# Antibody mutations against an Oikopleura dioica RING-type E3 ubiquitin transferase

The starting design was an antibody Fv lying across a mostly helical face of this target, which may be one domain of the full protein.

Target sequence: MPNIFDQLHKEGKQLFEAKKYHQARQSFSEALLLSPDDPSMFCCGKILCSMNQANMGQALSDAEEFVGLCPNDFNAHHYLGLVHMSLDNHEDALNALATANRLKLAQDKSYAEFPSEDDDVFV

Starting heavy chain (HC) and light chain (LC): VH: EVQLVQSGAEVKKPGESLRISCKGSGYSFDDGYATWVRQMPGKGLEWMGRIFPEESETNYSPSFQGHVTISADKSISTAYLQWSSLKASDTAMYYCARIGFDDLQLTDYWGQGTLVTVSS VL: DIQMTQSPSSLSASVGDRVTITCRASQSVGRALNWYQQKPGKAPKLLIYAANKLQSGVPSRFSGSGSGTDFTLTISSLQPEDFATYYCQQYYLSYSATFGQGTKVEIK

Predicted complex (target, then binder):
Amino acid sequence: MPNIFDQLHKEGKQLFEAKKYHQARQSFSEALLLSPDDPSMFCCGKILCSMNQANMGQALSDAEEFVGLCPNDFNAHHYLGLVHMSLDNHEDALNALATANRLKLAQDKSYAEFPSEDDDVFV
Amino acid sequence: EVQLVQSGAEVKKPGESLRISCKGSGYSFDDGYATWVRQMPGKGLEWMGRIFPEESETNYSPSFQGHVTISADKSISTAYLQWSSLKASDTAMYYCARIGFDDLQLTDYWGQGTLVTVSS
Amino acid sequence: DIQMTQSPSSLSASVGDRVTITCRASQSVGRALNWYQQKPGKAPKLLIYAANKLQSGVPSRFSGSGSGTDFTLTISSLQPEDFATYYCQQYYLSYSATFGQGTKVEIK
Repeated sequence: MPNIFDQLHKEGKQLFEAKKYHQARQSFSEALLLSPDDPSMFCCGKILCSMNQANMGQALSDAEEFVGLCPNDFNAHHYLGLVHMSLDNHEDALNALATANRLKLAQDKSYAEFPSEDDDVFV
Repeated sequence: EVQLVQSGAEVKKPGESLRISCKGSGYSFDDGYATWVRQMPGKGLEWMGRIFPEESETNYSPSFQGHVTISADKSISTAYLQWSSLKASDTAMYYCARIGFDDLQLTDYWGQGTLVTVSS
Repeated sequence: DIQMTQSPSSLSASVGDRVTITCRASQSVGRALNWYQQKPGKAPKLLIYAANKLQSGVPSRFSGSGSGTDFTLTISSLQPEDFATYYCQQYYLSYSATFGQGTKVEIK
């Protein structure tokens, strides 16, 4: 039996691909409510939904939530930086992107002998 | 302030049509589910179905599929529950609710209920 | 469809009592379970969501536990305003968000 996180991810992705961003965001938000072991793909999905709605206030709130849930995930800070760039918040964007780069470099040093191709984020 | 205001009580005969309404205010109508719940006299709560108004996506409980129609008019932030042919067994209280997921919370707002009485 | 069975269907208790209500799903619903309180003539009020998360504004004497198929609502010290009917609800399936039959908590 598929678990609820697999169902909600599949549902949210299908809705996103159909450009149904409001409902897709609800599917990703429902998954996060249920405390997944790996929240990153649902957080990325939420942010992308908000950005595609051009709701940048919501996108910023969603990116801050990702950082809060996953403070050491370079993707969280990367998405925060992208949102700030879209808002023309240049200082905040540079700070977030610098943090993302610092975390990625630390991660790359820890995986030096095992190159990672598993850093894919929601399509 | 968030409010869901339902249409008033109805007294109907079997075979008649009916549409009841649920008007929301003080929240984003398009970013959550409009849900209908039946409560027969002296009985528990029964989930009937939901609509996502922005997408017009509906889901029905198998028990209510084909018996009712759920729709919405997002221009006036209103959800509807409709019967084409009422039965005496449709006598119940009907609640609407707004269900949304955001900020790691489940948000629920409820209407006051609409009493529908179907009798000969 | 997923059936939700509550126990007991009713109980009598005194102010100050610890009250425990159980809910069993016919198949696993993970943590996708709510608890509602309903007083006569009023709409339901959400108490607990995601099995164990306390809704804003709900007193801390209410708590939820469980995952999968077996869930419990606990009221640590019953207050006069807690005499009501309690419902669990699963929301695991997008087309089915079934409620339990309800548990009526009455004054002893």

Numbering runs sequentially along each chain, and residues without an HC or LC label belong to the target. All structures were computed, and every binding outcome is a prediction from those models, not a measurement.

CDR-H3 sat centrally, with HC Phe101 against Ser29, Glu30 and Leu33, and HC Asp102 forming salt bridges to Arg25 and Lys46. CDR-H1 and CDR-H2 covered Lys20, His22, Gln23 and Gln26, while the light chain reached Ile4, Leu33 and Leu34. Each design was compared with the parent sequence, meaning the best one so far.

## LC glycine 30 to tyrosine, LC tyrosine 95 to lysine

With these mutations in place, predicted binding rose. Neither original residue had a steady contact. LC Tyr30 now lay against Ile4 and Phe5, while LC Lys95 only grazed Glu11. Covering that hydrophobic patch plausibly helped, though the mutations were not separated. Both entered the parent sequence.

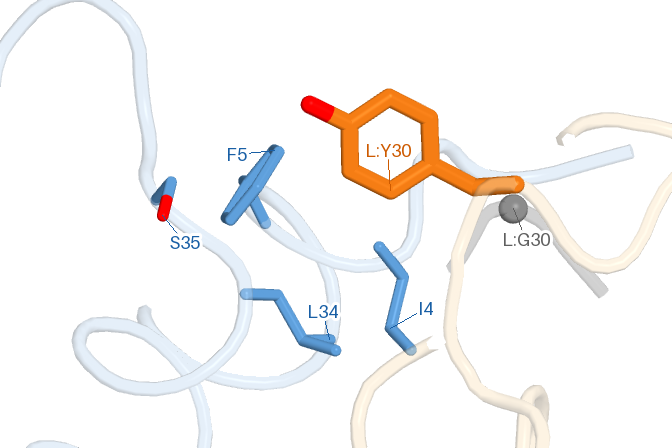
LC glycine 30 to tyrosine near Ile4 and Phe5, with the old side chain gray, the new one orange and target residues blue. The close-ups each come from a single predicted structure, whose polar contacts are dashed; a bond that most other predictions lack is treated as absent in the text.

## HC aspartate 31 to isoleucine, LC alanine 50 to histidine

What this pair did, basically, was cut predicted binding sharply. HC Asp31 had made a backbone hydrogen bond to Gln26, and LC Ala50 had brushed Leu33 and Leu34. The mutant could not be placed reliably, so contacts cannot explain the loss.

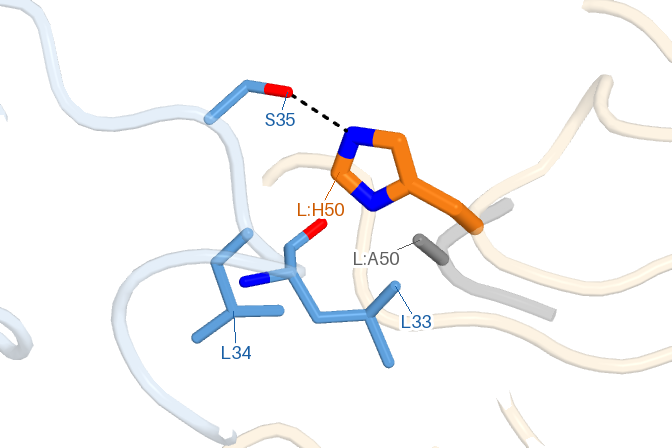
LC alanine 50 to histidine beside Leu33, Leu34 and Ser35.

## HC tyrosine 33 to serine, LC alanine 32 to methionine, LC tyrosine 91 to lysine

These CDR mutations left modelled binding about as it was. LC Met32 reached beyond Leu34 to Ile4, Leu8 and Glu30, LC Lys91 paired with Glu30, and HC position 33 stayed peripheral. Losing two backbone hydrogen bonds to Gln26 and the Lys46 salt bridge may have offset the gains. The parent sequence stayed.

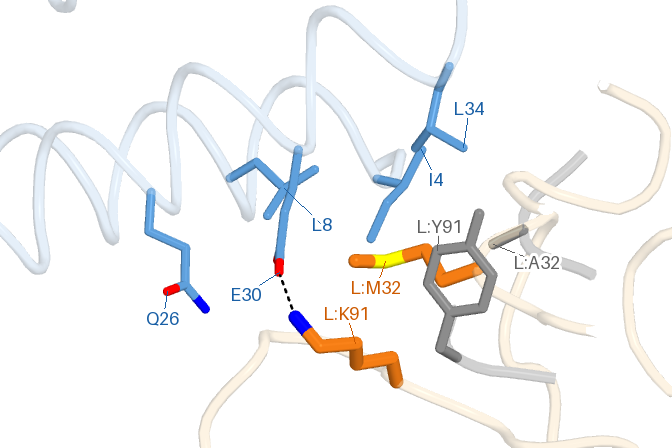
LC alanine 32 to methionine and tyrosine 91 to lysine near Ile4, Leu8, Glu30 and Leu34.

## HC aspartate 31 to glutamate, HC tyrosine 33 to glycine, HC leucine 104 to isoleucine

With all three in place, predicted binding fell steeply. HC Leu104 had rested on Leu32, Glu65 and Leu69, while the other two residues met Gln26. No trustworthy complex emerged, leaving the cause unresolved.

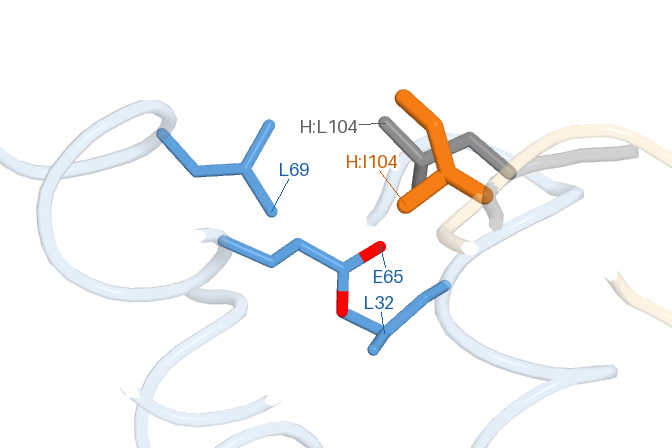
HC leucine 104 to isoleucine near Leu32, Glu65 and Leu69.

## HC phenylalanine 101 to tyrosine, LC tyrosine 92 to arginine

The effect here was to reduce predicted binding. HC Tyr101 kept the phenylalanine's contacts and added a backbone hydrogen bond to Ser29. LC Arg92, however, gave up the tyrosine's packing on Ile4 and its hydrogen bond to the Pro2 backbone, making it the likelier liability.

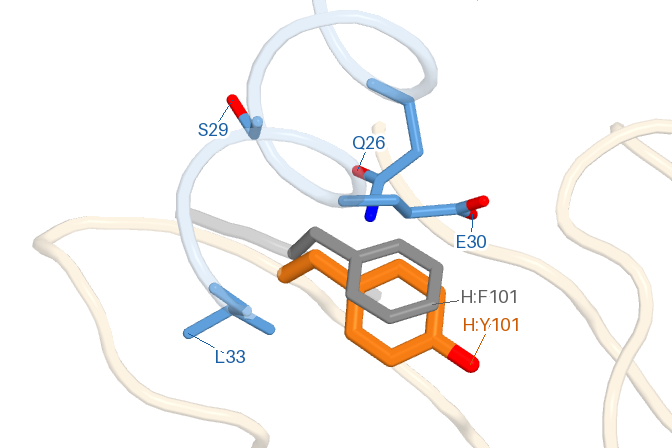
HC phenylalanine 101 to tyrosine among Gln26, Ser29, Glu30 and Leu33.

## HC arginine 50 to leucine, LC tyrosine 30 to isoleucine

These CDR-H2 and CDR-L1 mutations weakened modelled binding. LC Ile30 held Ile4 but lost Phe5, suggesting that the ring's reach mattered. HC Leu50 dropped a marginal Gln23 contact, and two backbone hydrogen bonds to Gln26 disappeared.

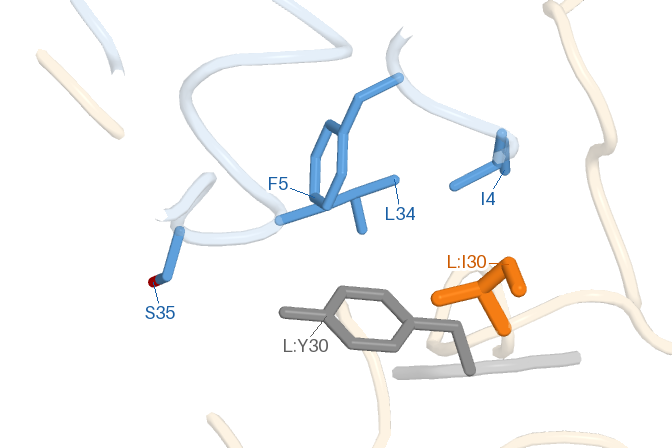
LC tyrosine 30 to isoleucine near Ile4 and Phe5.

## HC aspartate 31 to asparagine, LC tyrosine 49 to arginine, LC lysine 53 to tyrosine

With this trio in place, predicted binding fell. HC Asn31 only skimmed Gln26, losing the backbone bond. LC Arg49, in the framework, still leaned on Leu33, while LC Tyr53 kept the hydrogen bond to Ser35 but not the one to the Leu33 backbone. Either lost bond could have contributed.

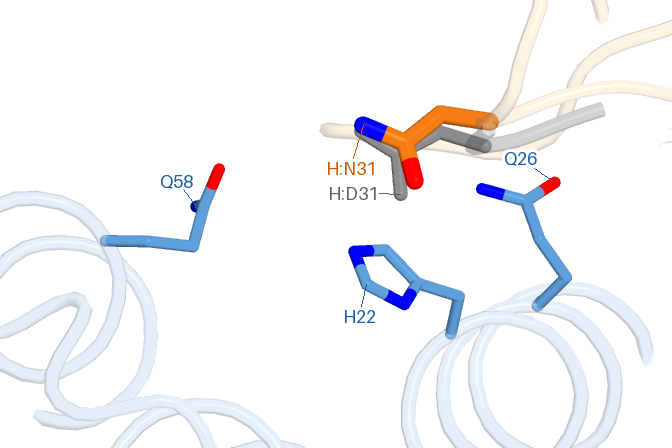
HC aspartate 31 to asparagine near His22 and Gln26.

## HC phenylalanine 52 to isoleucine, LC lysine 95 to arginine

What these did was lower predicted binding. The HC Phe52 ring had spanned His22, Gln23 and Gln26, whereas the smaller isoleucine reached only Gln23. LC Arg95 gained a salt bridge to Glu11, apparently too little compensation, and HC Asp102 lost Lys46.

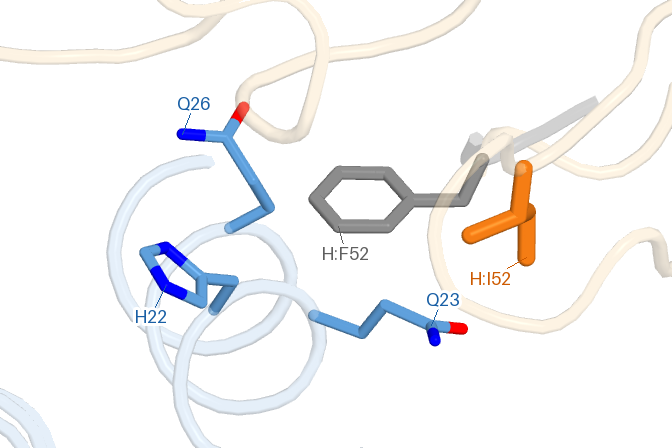
HC phenylalanine 52 to isoleucine against His22, Gln23 and Gln26.

## HC glutamate 55 to aspartate, LC arginine 31 to asparagine

This CDR-H2 and CDR-L1 pair left modelled binding roughly unchanged. HC Asp55 traded packing on Gln23 for a Lys20 salt bridge. LC Asn31 packed against Leu34 and hydrogen-bonded to its backbone, where arginine had hardly touched. The added contacts brought no clear benefit, and neither mutation was kept.

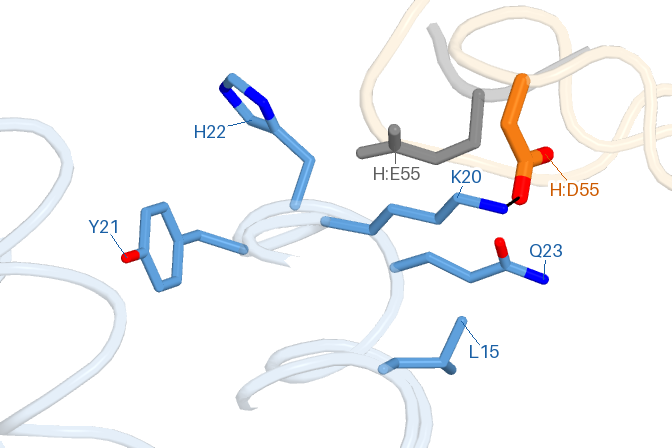
HC glutamate 55 to aspartate near Lys20 and Gln23.

## HC proline 53 to isoleucine, HC glutamate 55 to aspartate, LC tyrosine 92 to serine

With these in place, predicted binding dropped sharply. The small LC Ser92 lost both Pro2 and Ile4, HC Asp55 left Lys20 for a Gln23 hydrogen bond, and the Arg25 salt bridge broke. HC position 53 had no steady contact either way, but removing proline may have reshaped the loop.

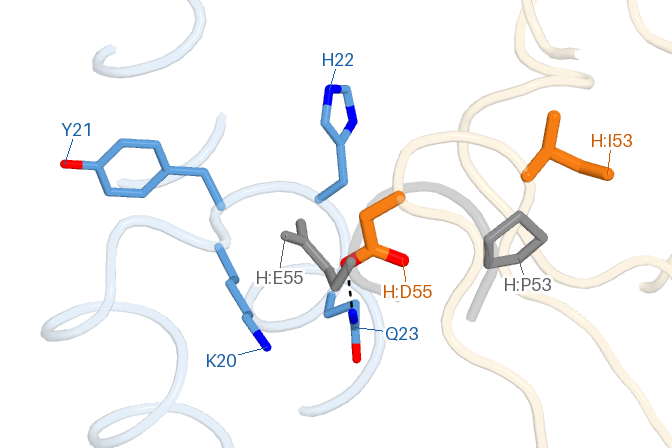
HC glutamate 55 to aspartate and proline 53 to isoleucine near Lys20, His22 and Gln23.

## HC aspartate 102 to serine, HC leucine 104 to glutamate

The result was a large reduction in predicted binding. HC Ser102 lost both salt bridges, to Arg25 and Lys46. HC Glu104 abandoned Leu32, Glu65 and Leu69, probably because a carboxylate suits neither leucines nor a neighbouring acid.

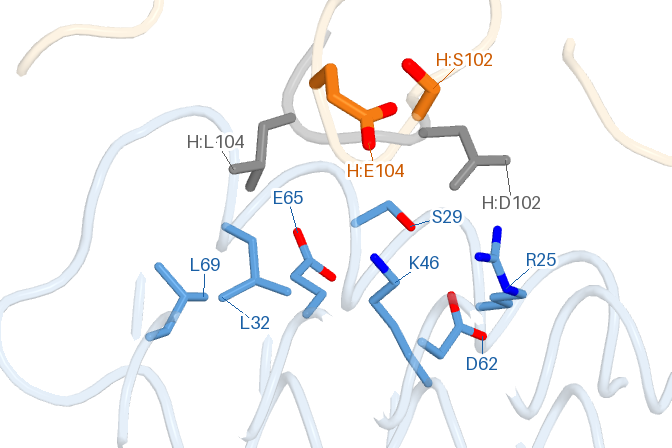
HC aspartate 102 to serine and leucine 104 to glutamate near Arg25, Leu32, Lys46, Glu65 and Leu69.

## HC aspartate 30 to isoleucine, HC glutamate 57 to aspartate, LC arginine 31 to asparagine

These mutations across three CDRs strengthened modelled binding. HC Ile30 settled against His22, which aspartate had only grazed. HC Asp57 kept the Gln23 hydrogen bond and made a Lys20 salt bridge that the parent sequence lacked. LC Asn31 again engaged Leu34, though LC Tyr30 shifted from Phe5 to Asn3. No single mutation could claim the gain, and all three were carried forward.

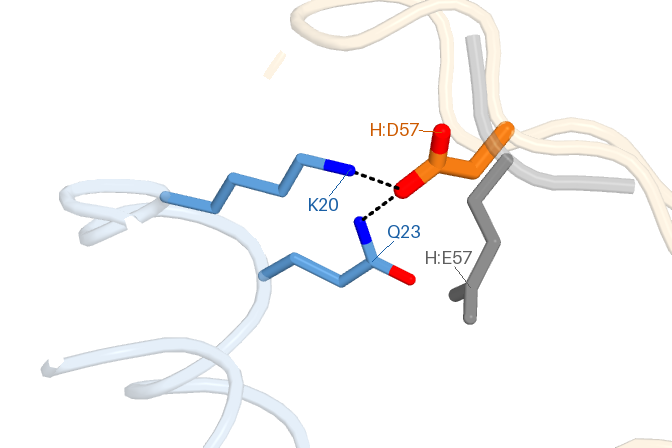
HC glutamate 57 to aspartate beside Lys20 and Gln23.

## HC phenylalanine 101 to tryptophan, LC serine 28 to arginine

With both in place, predicted binding fell a long way. HC Trp101 kept most contacts but stopped packing on Gln26, and neighbouring HC Asp102 lost Lys46. LC position 28 stayed out of contact. The bulkier ring may have displaced CDR-H3, though these modest changes hardly explain so large a drop.

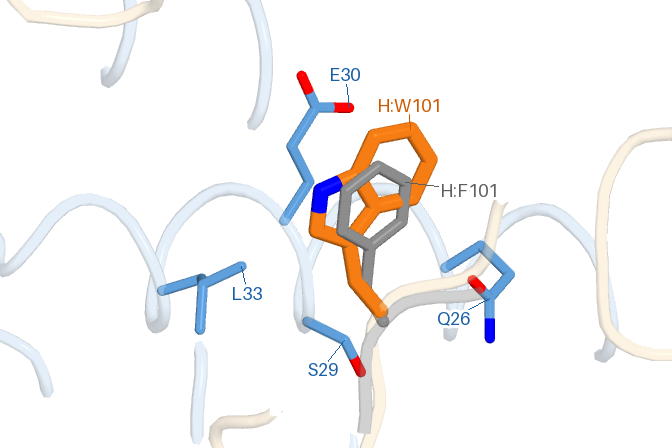
HC phenylalanine 101 to tryptophan among Gln26, Ser29, Glu30 and Leu33.

## HC aspartate 31 to glutamate, HC glutamate 55 to aspartate, LC serine 94 to leucine

What this set did was reduce predicted binding. HC Glu31 kept its Gln26 bond and added packing on His22. HC Asp55 gave up its Gln23 hydrogen bond and paired with Lys20, but HC Asp57 lost that same partner. LC Leu94 exchanged a Glu11 hydrogen bond for packing on Leu8 and Glu30. The polar losses may have outweighed the new packing.

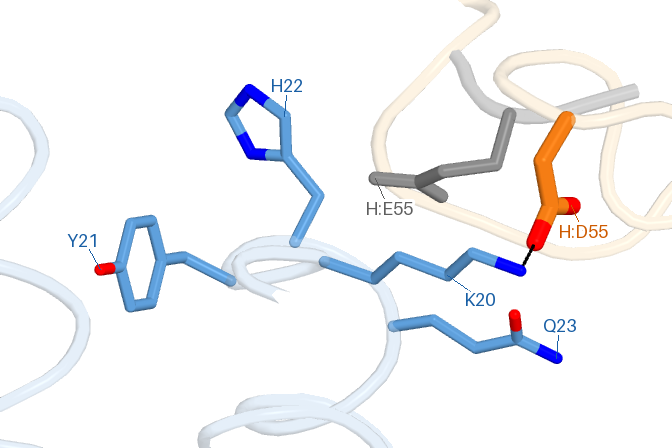
HC glutamate 55 to aspartate near Lys20 and Gln23.

## HC glycine 100 to alanine, HC aspartate 102 to arginine

These CDR-H3 mutations weakened modelled binding. HC Arg102 lost Arg25 and Lys46, as expected for a positive charge facing two others. HC Ala100 lost glycine's faint Gln26 contact, and both backbone hydrogen bonds to Gln26 went too.

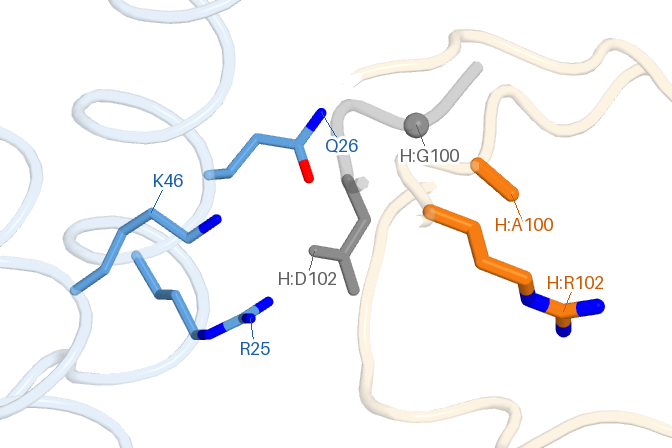
HC glycine 100 to alanine and aspartate 102 to arginine near Arg25, Gln26 and Lys46.

## HC aspartate 102 to asparagine, LC alanine 32 to tryptophan

With this pair in place, predicted binding fell heavily. LC Trp32 extended from Leu34 to Ile4 and Leu8, but HC Asn102 lost both salt bridges, and the Gln26 backbone bonds vanished. Asparagine is nearly aspartate's shape, which suggests that charge mattered, although the tryptophan could share the blame.

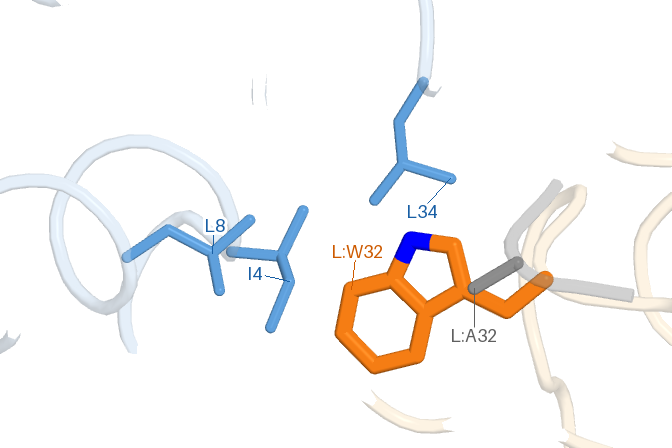
LC alanine 32 to tryptophan near Ile4, Leu8 and Leu34.

## HC glutamate 55 to histidine, LC tyrosine 92 to tryptophan

The net effect was lower predicted binding. HC His55 still met Lys20 and LC Trp92 still met Ile4, but they lost their hydrogen bonds to Gln23 and the Pro2 backbone, respectively. Packing alone seemed insufficient.

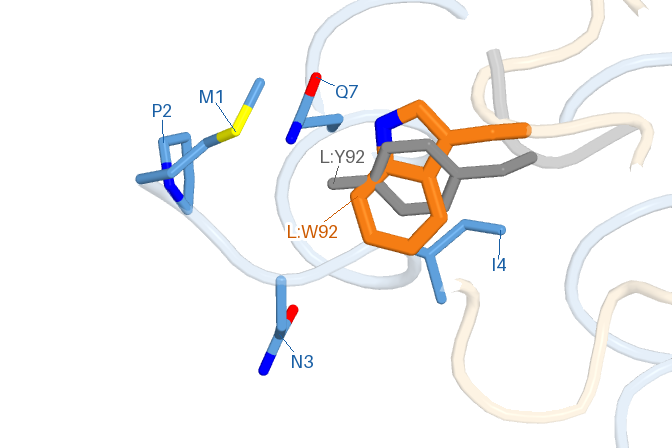
LC tyrosine 92 to tryptophan near Pro2 and Ile4.

## The overall best design

The best design combined HC Ile30 and Asp57 with LC Tyr30, Asn31 and Lys95. Its interface was modelled with confidence, and its predicted binding was far better than at the start.

Final sequence: VH: EVQLVQSGAEVKKPGESLRISCKGSGYSFIDGYATWVRQMPGKGLEWMGRIFPEESDTNYSPSFQGHVTISADKSISTAYLQWSSLKASDTAMYYCARIGFDDLQLTDYWGQGTLVTVSS VL: DIQMTQSPSSLSASVGDRVTITCRASQSVYNALNWYQQKPGKAPKLLIYAANKLQSGVPSRFSGSGSGTDFTLTISSLQPEDFATYYCQQYYLSKSATFGQGTKVEIK

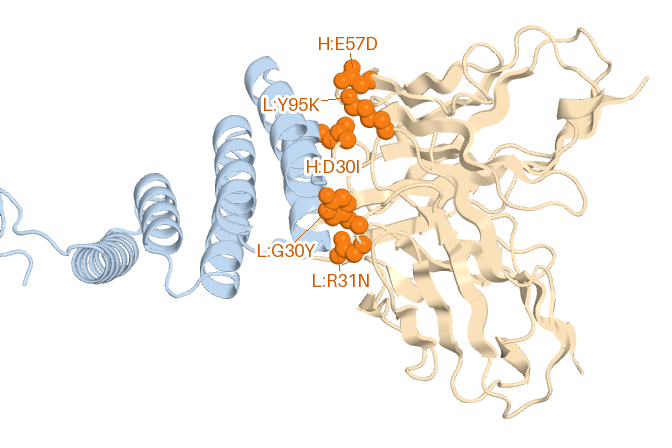
The final complex, with the target pale blue, the binder pale orange and side chains differing from the start as orange spheres.

## What this target wants

Mutations always came in groups, so preferences at single positions are inferences. In CDR-H3, the predictions favored phenylalanine at HC 101 over Ser29, Glu30 and Leu33, aspartate at HC 102 facing Arg25 and Lys46, and leucine at HC 104 against Leu32 and Leu69.

Around Lys20, His22, Gln23 and Gln26, they favored hydrophobic HC Ile30 and Phe52 alongside acidic HC Asp31, Glu55 and Asp57. On the light chain, they favored tyrosines at LC 30 and 92, which combined packing on Ile4 with hydrogen bonds to the Pro2 backbone. LC Asn31 and Lys53 bonded to the backbone of Leu34 and Leu33.

The predictions argued against removing the negative charge at HC 102, putting one at HC 104, enlarging HC Phe101 to tryptophan, or replacing HC Asp31 or LC Tyr92. Extra contacts at the edges generally failed to improve predicted binding when the central ones slipped.